Biochemist: The target is a bacterial HMA domain-containing protein: MTKIAVPDMMCENCVKRITNALTEADLKFSVSLEEKTVTIDGCENCVKTAVSELEDLGFTPEIP

The starting binder is an antibody Fv, numbered sequentially along each chain: VH: QVQLKESGPGLVAPSQSLSITCTVSGFSITGAQMNWVRQPPEKGLEWLGMIQDEEGAAYNSALKSRLSITKDNSKSQVFLKMNSLQTDDTARYYCAMLDKKSYKVYWGQGTLVTVSA VL: NIMMTQSPSSLAVSAGEKVTMSCKSSQSLLYRVLQRNMLAWYQQKPGQSPKLLIYWASTRASGVPDRFTGSGSGTDFTLTINSVQTEDLAVYYCHQYWRGPTFGGGTKLEIK

Backbone model:
Amino acid sequence: MTKIAVPDMMCENCVKRITNALTEADLKFSVSLEEKTVTIDGCENCVKTAVSELEDLGFTPEIP
Amino acid sequence: QVQLKESGPGLVAPSQSLSITCTVSGFSITGAQMNWVRQPPEKGLEWLGMIQDEEGAAYNSALKSRLSITKDNSKSQVFLKMNSLQTDDTARYYCAMLDKKSYKVYWGQGTLVTVSA
Amino acid sequence: NIMMTQSPSSLAVSAGEKVTMSCKSSQSLLYRVLQRNMLAWYQQKPGQSPKLLIYWASTRASGVPDRFTGSGSGTDFTLTINSVQTEDLAVYYCHQYWRGPTFGGGTKLEIK
């Protein structure tokens, strides 16, 4: 389980957009608006894919 | 050189709609966070909303029902639409762009919109 | 909405003096995952667009003189100008970008 910080996740619309993108990328994940995080269940390549998807949506993901 | 320029109507009658275009040159807006901020004469700054991708707009909750922000990456343009204008919507309207890699913020010079009968 | 309260609303000092101004938020701005406060300071000189001075509460933006120092955490933040210059005449705004970004009402700095 890898936690990705997404500091510019500000609203429920952000959550919907992230959820749609990561679902279409066939990833196992959870999104927390309260913590502003995306948690990936998977390998290093799954995390890289998630980071790429978040960047394509215009977010600034960071691995803490 | 990165430049942002707002283009708007100048004068708008009450109850009408406002449309402003922000044109960005010298930087790709794909993936950039684009913001709209207004400032009434002699008053402070008010954030209106932002857009990160073409479907990812977020708005000031007090104004959300009247605002629409859209983005055309291929034209390097960001659009603000605001409905049902009243005289207290008179302000200078700015677009601003955050370059997330450098944490640099670029502002246009703003365009004055006066709402008057 | 996160309310941002700045004080004082205005002040006047002589060049070379130290200035501090306060910004308080109605909610904590601490992003615990990254241990960063999601607060910025902007400078707006007369007739100009705002200019970013400080982000993450204490990080100076590129090209900002080191006389500008941001400090604080959680709900209480301070902008300090160690030795005010005549070109520092401006209104200073704090800005939170944790949730639904908002600006404070501003502190107007005048030079005697």

Where do they meet?

Structural biologist: Every structure and binding outcome here comes from computation, not experiment. I call binder residues heavy or light; the rest are the target's. The light chain covers strand residues A5, K36 and T37 and loop residues P7 and E62. The heavy chain faces D8, M10, helical R17 and the stretch from L57 to T60.

Biochemist: Could heavy D53->I, light Y31->V and light P101->D give a tighter hold?

Structural biologist: No, a far looser one is predicted. The substitutions remove heavy D53's charge opposite R17, light Y31's ring against A5, P7 and K36, and the proline against M10. The variant cannot be placed reliably, so its contacts are unknown.

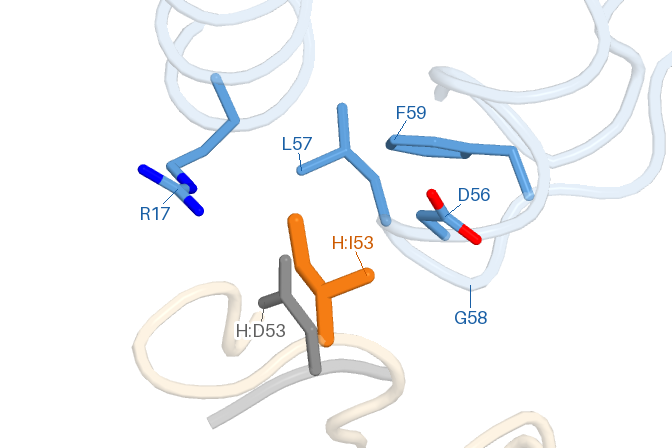
Heavy D53->I overlaid on the earlier pose near R17 and L57, with the old side chain gray, the new orange and target residues blue. Dashes in these pictures mark polar contacts in a single prediction; a bond that most other predictions lack is treated as absent in the text.

Biochemist: Is heavy G56->H with light P101->W an improvement or a regression?

Structural biologist: A predicted regression. Heavy H56 hydrogen-bonds to R17 and meets F59, but light W101 loses M10, and light M38 leaves P7. Those losses may outweigh the gains.

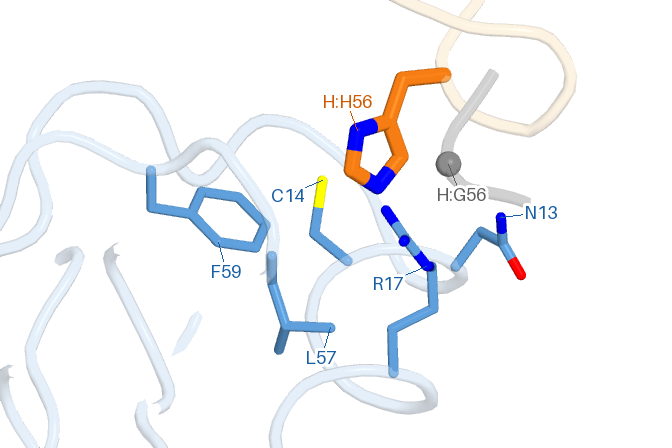
Heavy G56->H near N13, R17 and F59.

Biochemist: Would heavy D53->G with light R99->K be a step backward?

Structural biologist: No, a predicted step forward, and the new baseline. Heavy G53 trades the R17 salt bridge for a backbone-to-backbone hydrogen bond with L57, perhaps through glycine's flexibility. Light K99 gives up hydrogen bonds to the L33 and E34 backbones. Neither substitution can be credited alone.

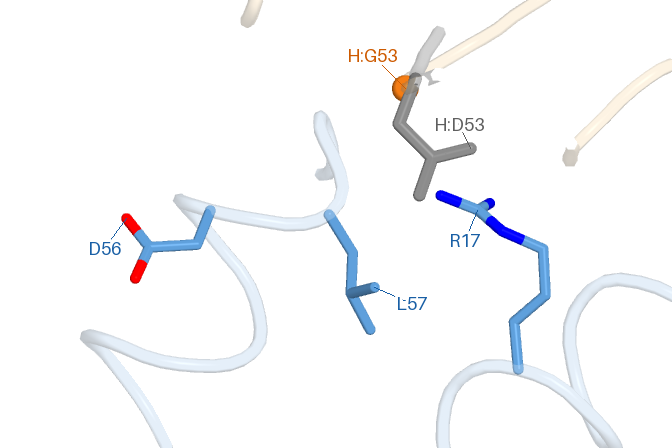
Heavy D53->G near R17 and L57.

Biochemist: I'm considering ordering light L34->I with light R36->G. Does it bind better or worse?

Structural biologist: Far worse, by prediction. Light L34 lies against A5, E62 and P64, whereas isoleucine only grazes the first two. Glycine cannot replace light R36's salt bridge to E62.

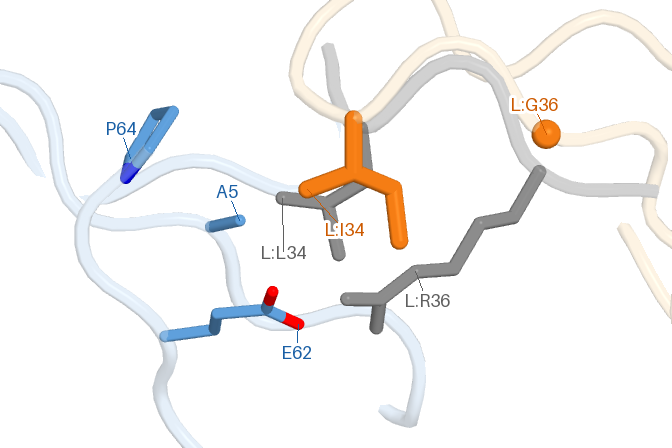
Light L34->I and light R36->G near A5, E62 and P64.

Biochemist: Could heavy K100->L tighten the hold?

Structural biologist: Yes, the modelled hold tightens, and this becomes the baseline. The lysine, salt-bridged to D8 in the starting design, by now only rests against T60. Leucine meets both D8 and T60, suggesting that nonpolar bulk serves better than an unpaired charge.

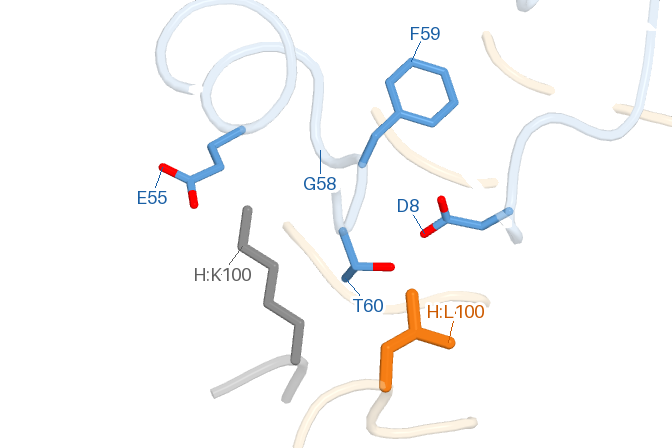
Heavy K100->L near D8 and T60.

Biochemist: Does light Y31->R with light K99->Y improve on the baseline or regress?

Structural biologist: It regresses sharply in the prediction, with no dependable pose. Light K99 has no stable contact to lose, but light Y31 supplies ring packing and hydrogen bonds to the V6 and K36 backbones, making its removal the likelier cause.

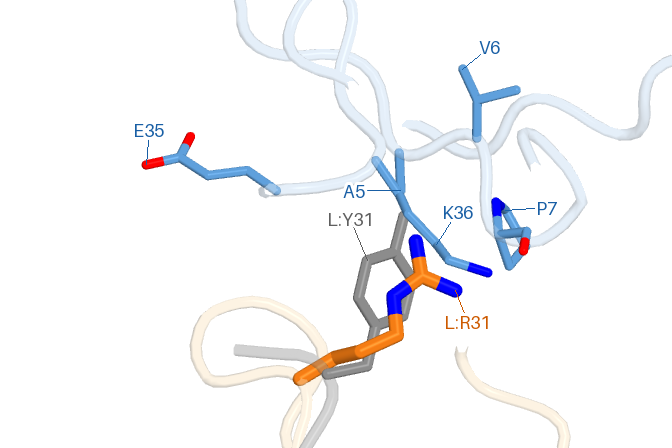
Light Y31->R overlaid on the earlier pose near V6, P7 and K36.

Biochemist: Would heavy Q52->E set the binder back?

Structural biologist: No, predicted binding stands still. Hydrogen bonds to D8 and the G58 backbone give way to an R17 salt bridge and F59 packing, apparently an even trade.

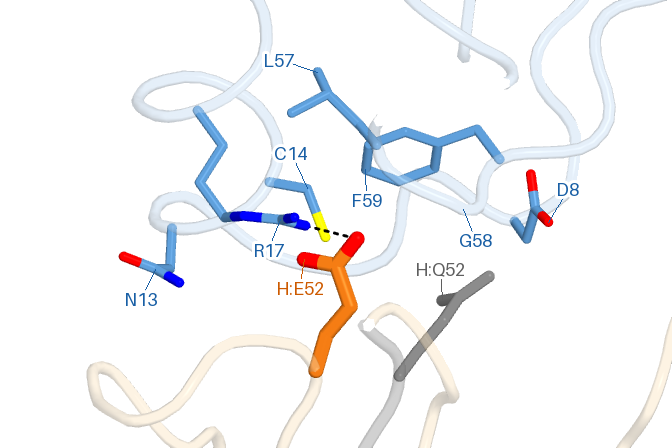
Heavy Q52->E near D8, R17 and F59.

Biochemist: If I order heavy Q52->E, heavy A58->V and heavy D99->Q together, should I expect better or worse binding?

Structural biologist: Neither; expect about the same. Heavy E52 again pairs with R17, and heavy V58 settles against C11. Heavy position 99 has no lasting contact either way.

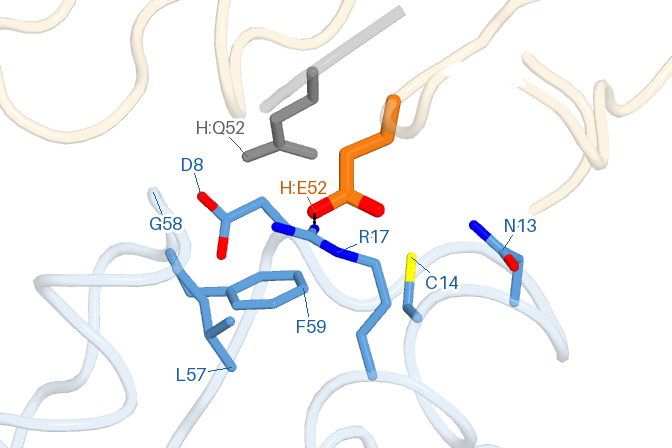
Heavy Q52->E near C14, R17 and F59.

Biochemist: Could light L34->A with light R36->Y strengthen the grip?

Structural biologist: No, the computed grip is much weaker. Alanine falls short of A5 and P64. Tyrosine hydrogen-bonds to E62, but a neutral hydroxyl is probably a poor replacement for arginine's charge.

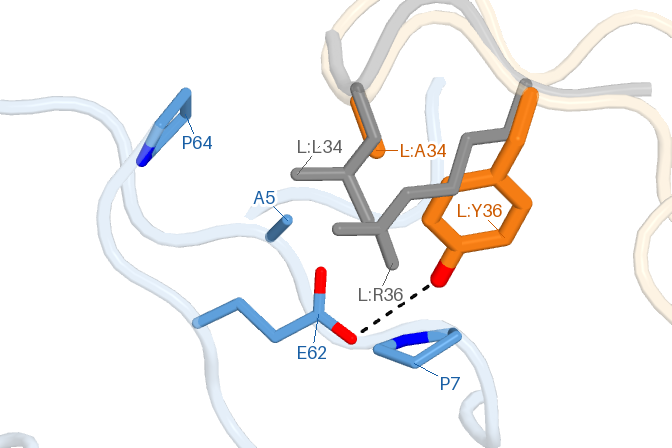
Light L34->A and light R36->Y near A5, E62 and P64.

Biochemist: Are heavy G31->N, heavy A32->H and heavy Q33->K together an improvement or a regression?

Structural biologist: A regression, as modelled. Heavy N31 hydrogen-bonds to R17 and the D56 backbone, and heavy K33 to the D8 backbone, while heavy H32 stays unengaged. However, heavy Q52 loses D8 and heavy L100 loses T60, which may cost more.

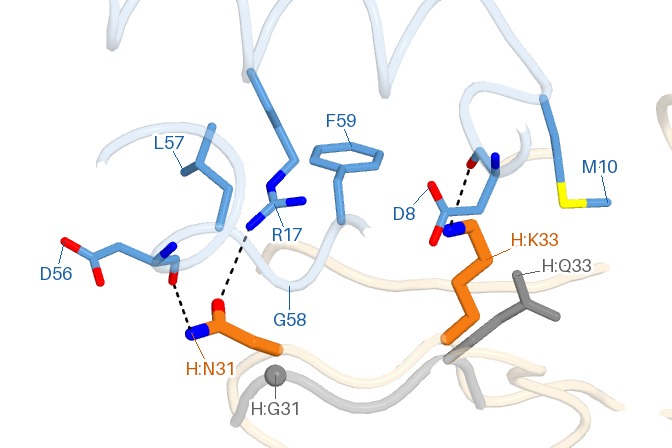
Heavy G31->N and heavy Q33->K near D8, R17 and D56, with the old binder overlaid on the new pose.

Biochemist: Would heavy Q33->K alone be a step backward?

Structural biologist: Yes, predicted binding worsens. Lysine turns a glancing D8 contact into a salt bridge, but the same neighbouring contacts disappear, and heavy M50 leaves M10. The new charge pair seems to unsettle its surroundings.

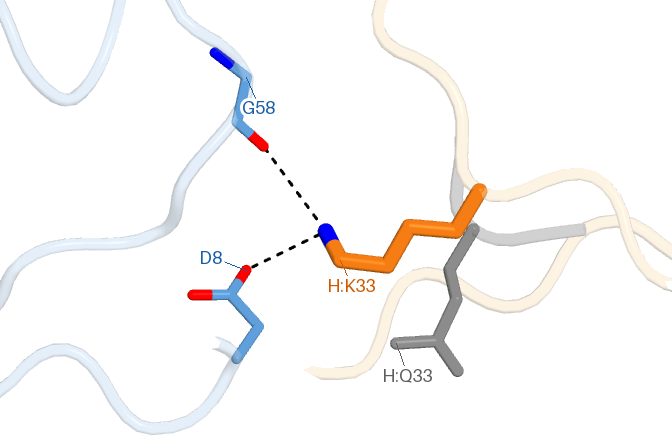
Heavy Q33->K near D8 and G58.

Biochemist: Suppose I order heavy Q52->H, heavy A57->F and light L34->F together. Better or worse?

Structural biologist: Worse; computed binding drops steeply. Heavy H52 lies against D8, G58 and F59, while heavy F57 only skims C11 and N13. Light F34 loses P64, and light R36's salt bridge to E62 breaks, possibly because the larger ring crowds that loop.

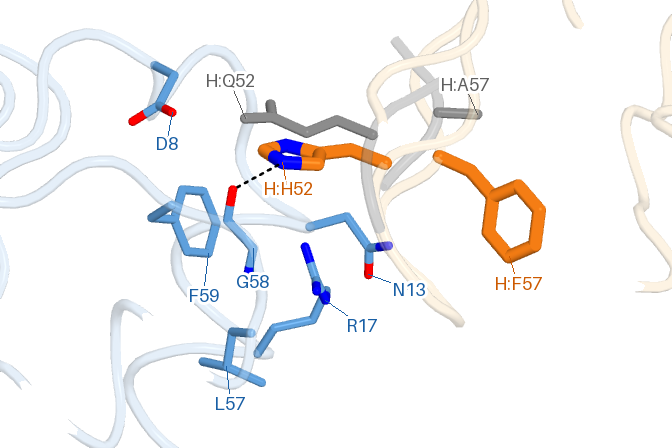
Heavy Q52->H and heavy A57->F near D8, N13 and F59.

Biochemist: Could heavy G31->N, heavy Q52->D and heavy G53->D give a tighter hold?

Structural biologist: Yes, a tighter hold is predicted, making this the baseline. Heavy position 52 leaves D8 and G58, and both aspartates form salt bridges with R17 and hydrogen bonds with N13. Heavy N31 reaches R17 and the D56 backbone, where glycine only brushes G58. Acidic and polar groups plausibly suit this positive arginine, though the round isolates no substitution.

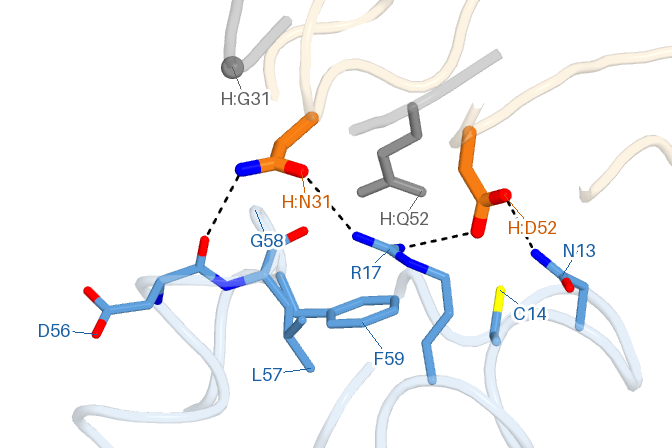
Heavy Q52->D and heavy G31->N near N13, R17 and D56.

Biochemist: Is light V33->P with light P101->H an improvement or a regression?

Structural biologist: A computed regression. Light V33 spans K3, A5, T37 and P64, while proline keeps only T37. Light H101 hardly reaches M10, and heavy D53 loses its R17 salt bridge, so the cost may be shared.

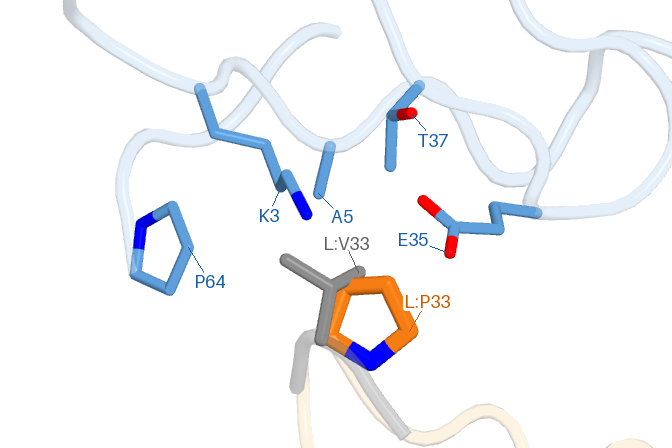
Light V33->P near K3, A5, T37 and P64.

Biochemist: Would heavy A58->I lose ground?

Structural biologist: No, predicted binding stays level. Isoleucine fits against C11, which alanine only grazes, without evident benefit.

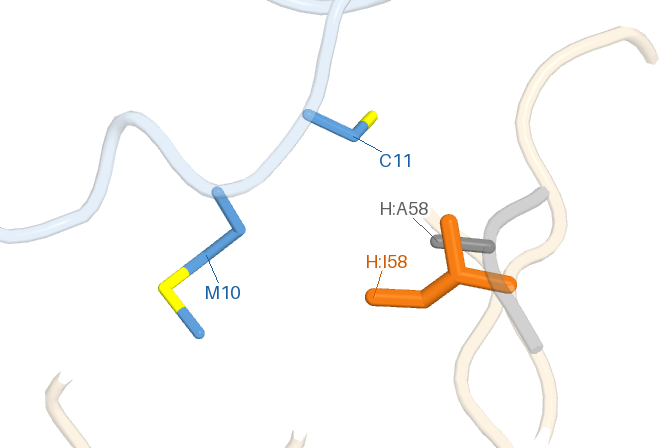
Heavy A58->I near M10 and C11.

Biochemist: What about ordering heavy Q33->K on this baseline: better or worse?

Structural biologist: About the same, by prediction. Lysine swaps a hydrogen bond to the D8 backbone for packing against D8 and F59, close to the similarly charged R17. Heavy position 52 now has no D8 bond to lose, which may explain the milder result.

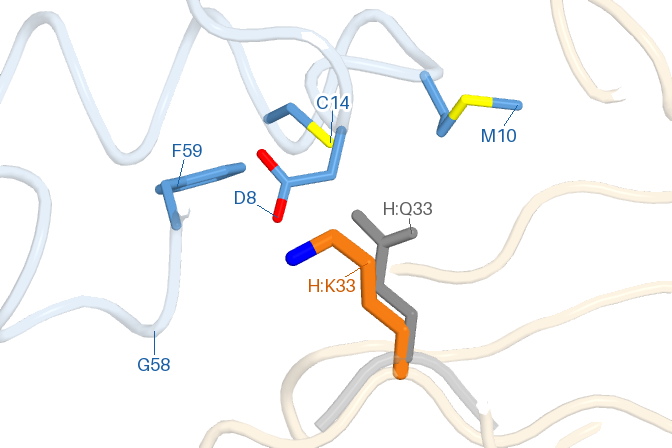
Heavy Q33->K near D8 and F59.

Biochemist: Could heavy A58->F firm up the hold?

Structural biologist: No, the modelled hold loosens. Phenylalanine meets C11 as valine and isoleucine do, so the contacts don't explain the drop.

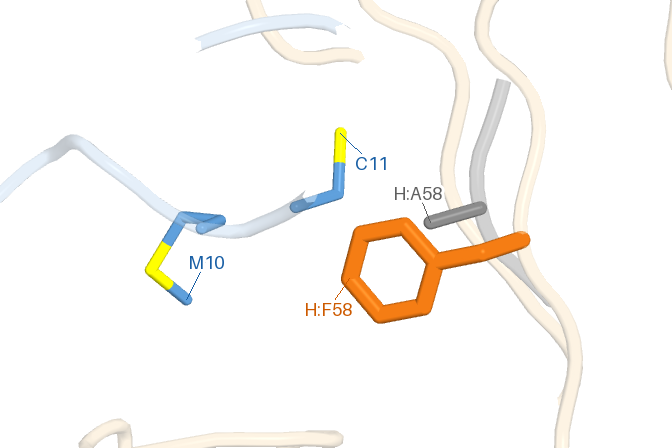
Heavy A58->F near M10 and C11.

Biochemist: Do heavy D52->E, heavy D99->Q and light V33->P bring improvement or regression?

Structural biologist: Neither; predicted binding is on par. Heavy E52 keeps the R17 salt bridge but exchanges N13 for C14. Heavy Q99 reaches D8, heavy L100 loses D8 and T60, and light P33 retains only T37. New packing by light M38 on K36 and light W56 on P7 may compensate.

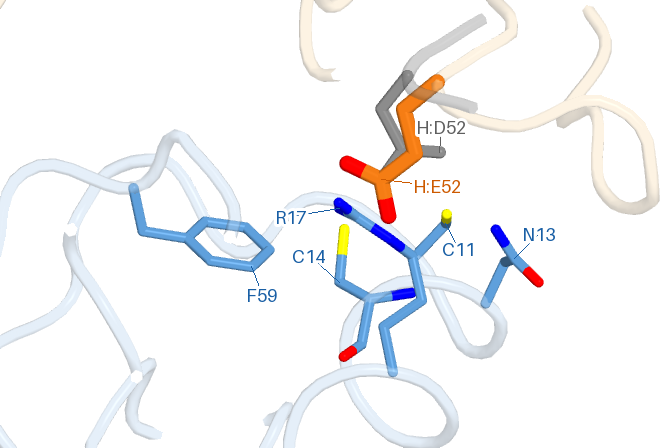
Heavy D52->E near N13, C14 and R17.

Biochemist: Which design comes out best?

Structural biologist: The one carrying heavy G31->N, heavy Q52->D, heavy K100->L and light R99->K, with heavy D53 restored. It has a confidently modelled interface and is predicted to bind far better than the start: VH: QVQLKESGPGLVAPSQSLSITCTVSGFSITNAQMNWVRQPPEKGLEWLGMIDDEEGAAYNSALKSRLSITKDNSKSQVFLKMNSLQTDDTARYYCAMLDLKSYKVYWGQGTLVTVSA VL: NIMMTQSPSSLAVSAGEKVTMSCKSSQSLLYRVLQRNMLAWYQQKPGQSPKLLIYWASTRASGVPDRFTGSGSGTDFTLTINSVQTEDLAVYYCHQYWKGPTFGGGTKLEIK

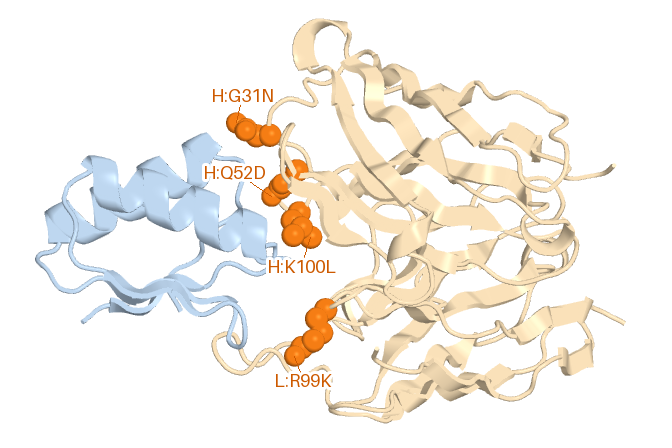
The final complex, with the target pale blue, the binder pale orange and side chains differing from the start as orange spheres.

Biochemist: So what does this target want?

Structural biologist: On the light chain, the predictions favor aromatic, hydrogen-bonding light Y31 at P7 and K36, aliphatic light L34 at A5 and P64, and positive light R36 opposite E62. Every variant altering these fares far worse, though always with several substitutions at once. Keeping light P101 against M10 also looks prudent.

On the heavy chain, they favor polar heavy N31 with acidic heavy D52 and heavy D53 around R17, and nonpolar heavy L100 against D8 and T60. They argue against phenylalanine at heavy position 58, and against lysine at heavy position 33, which is neutral at best.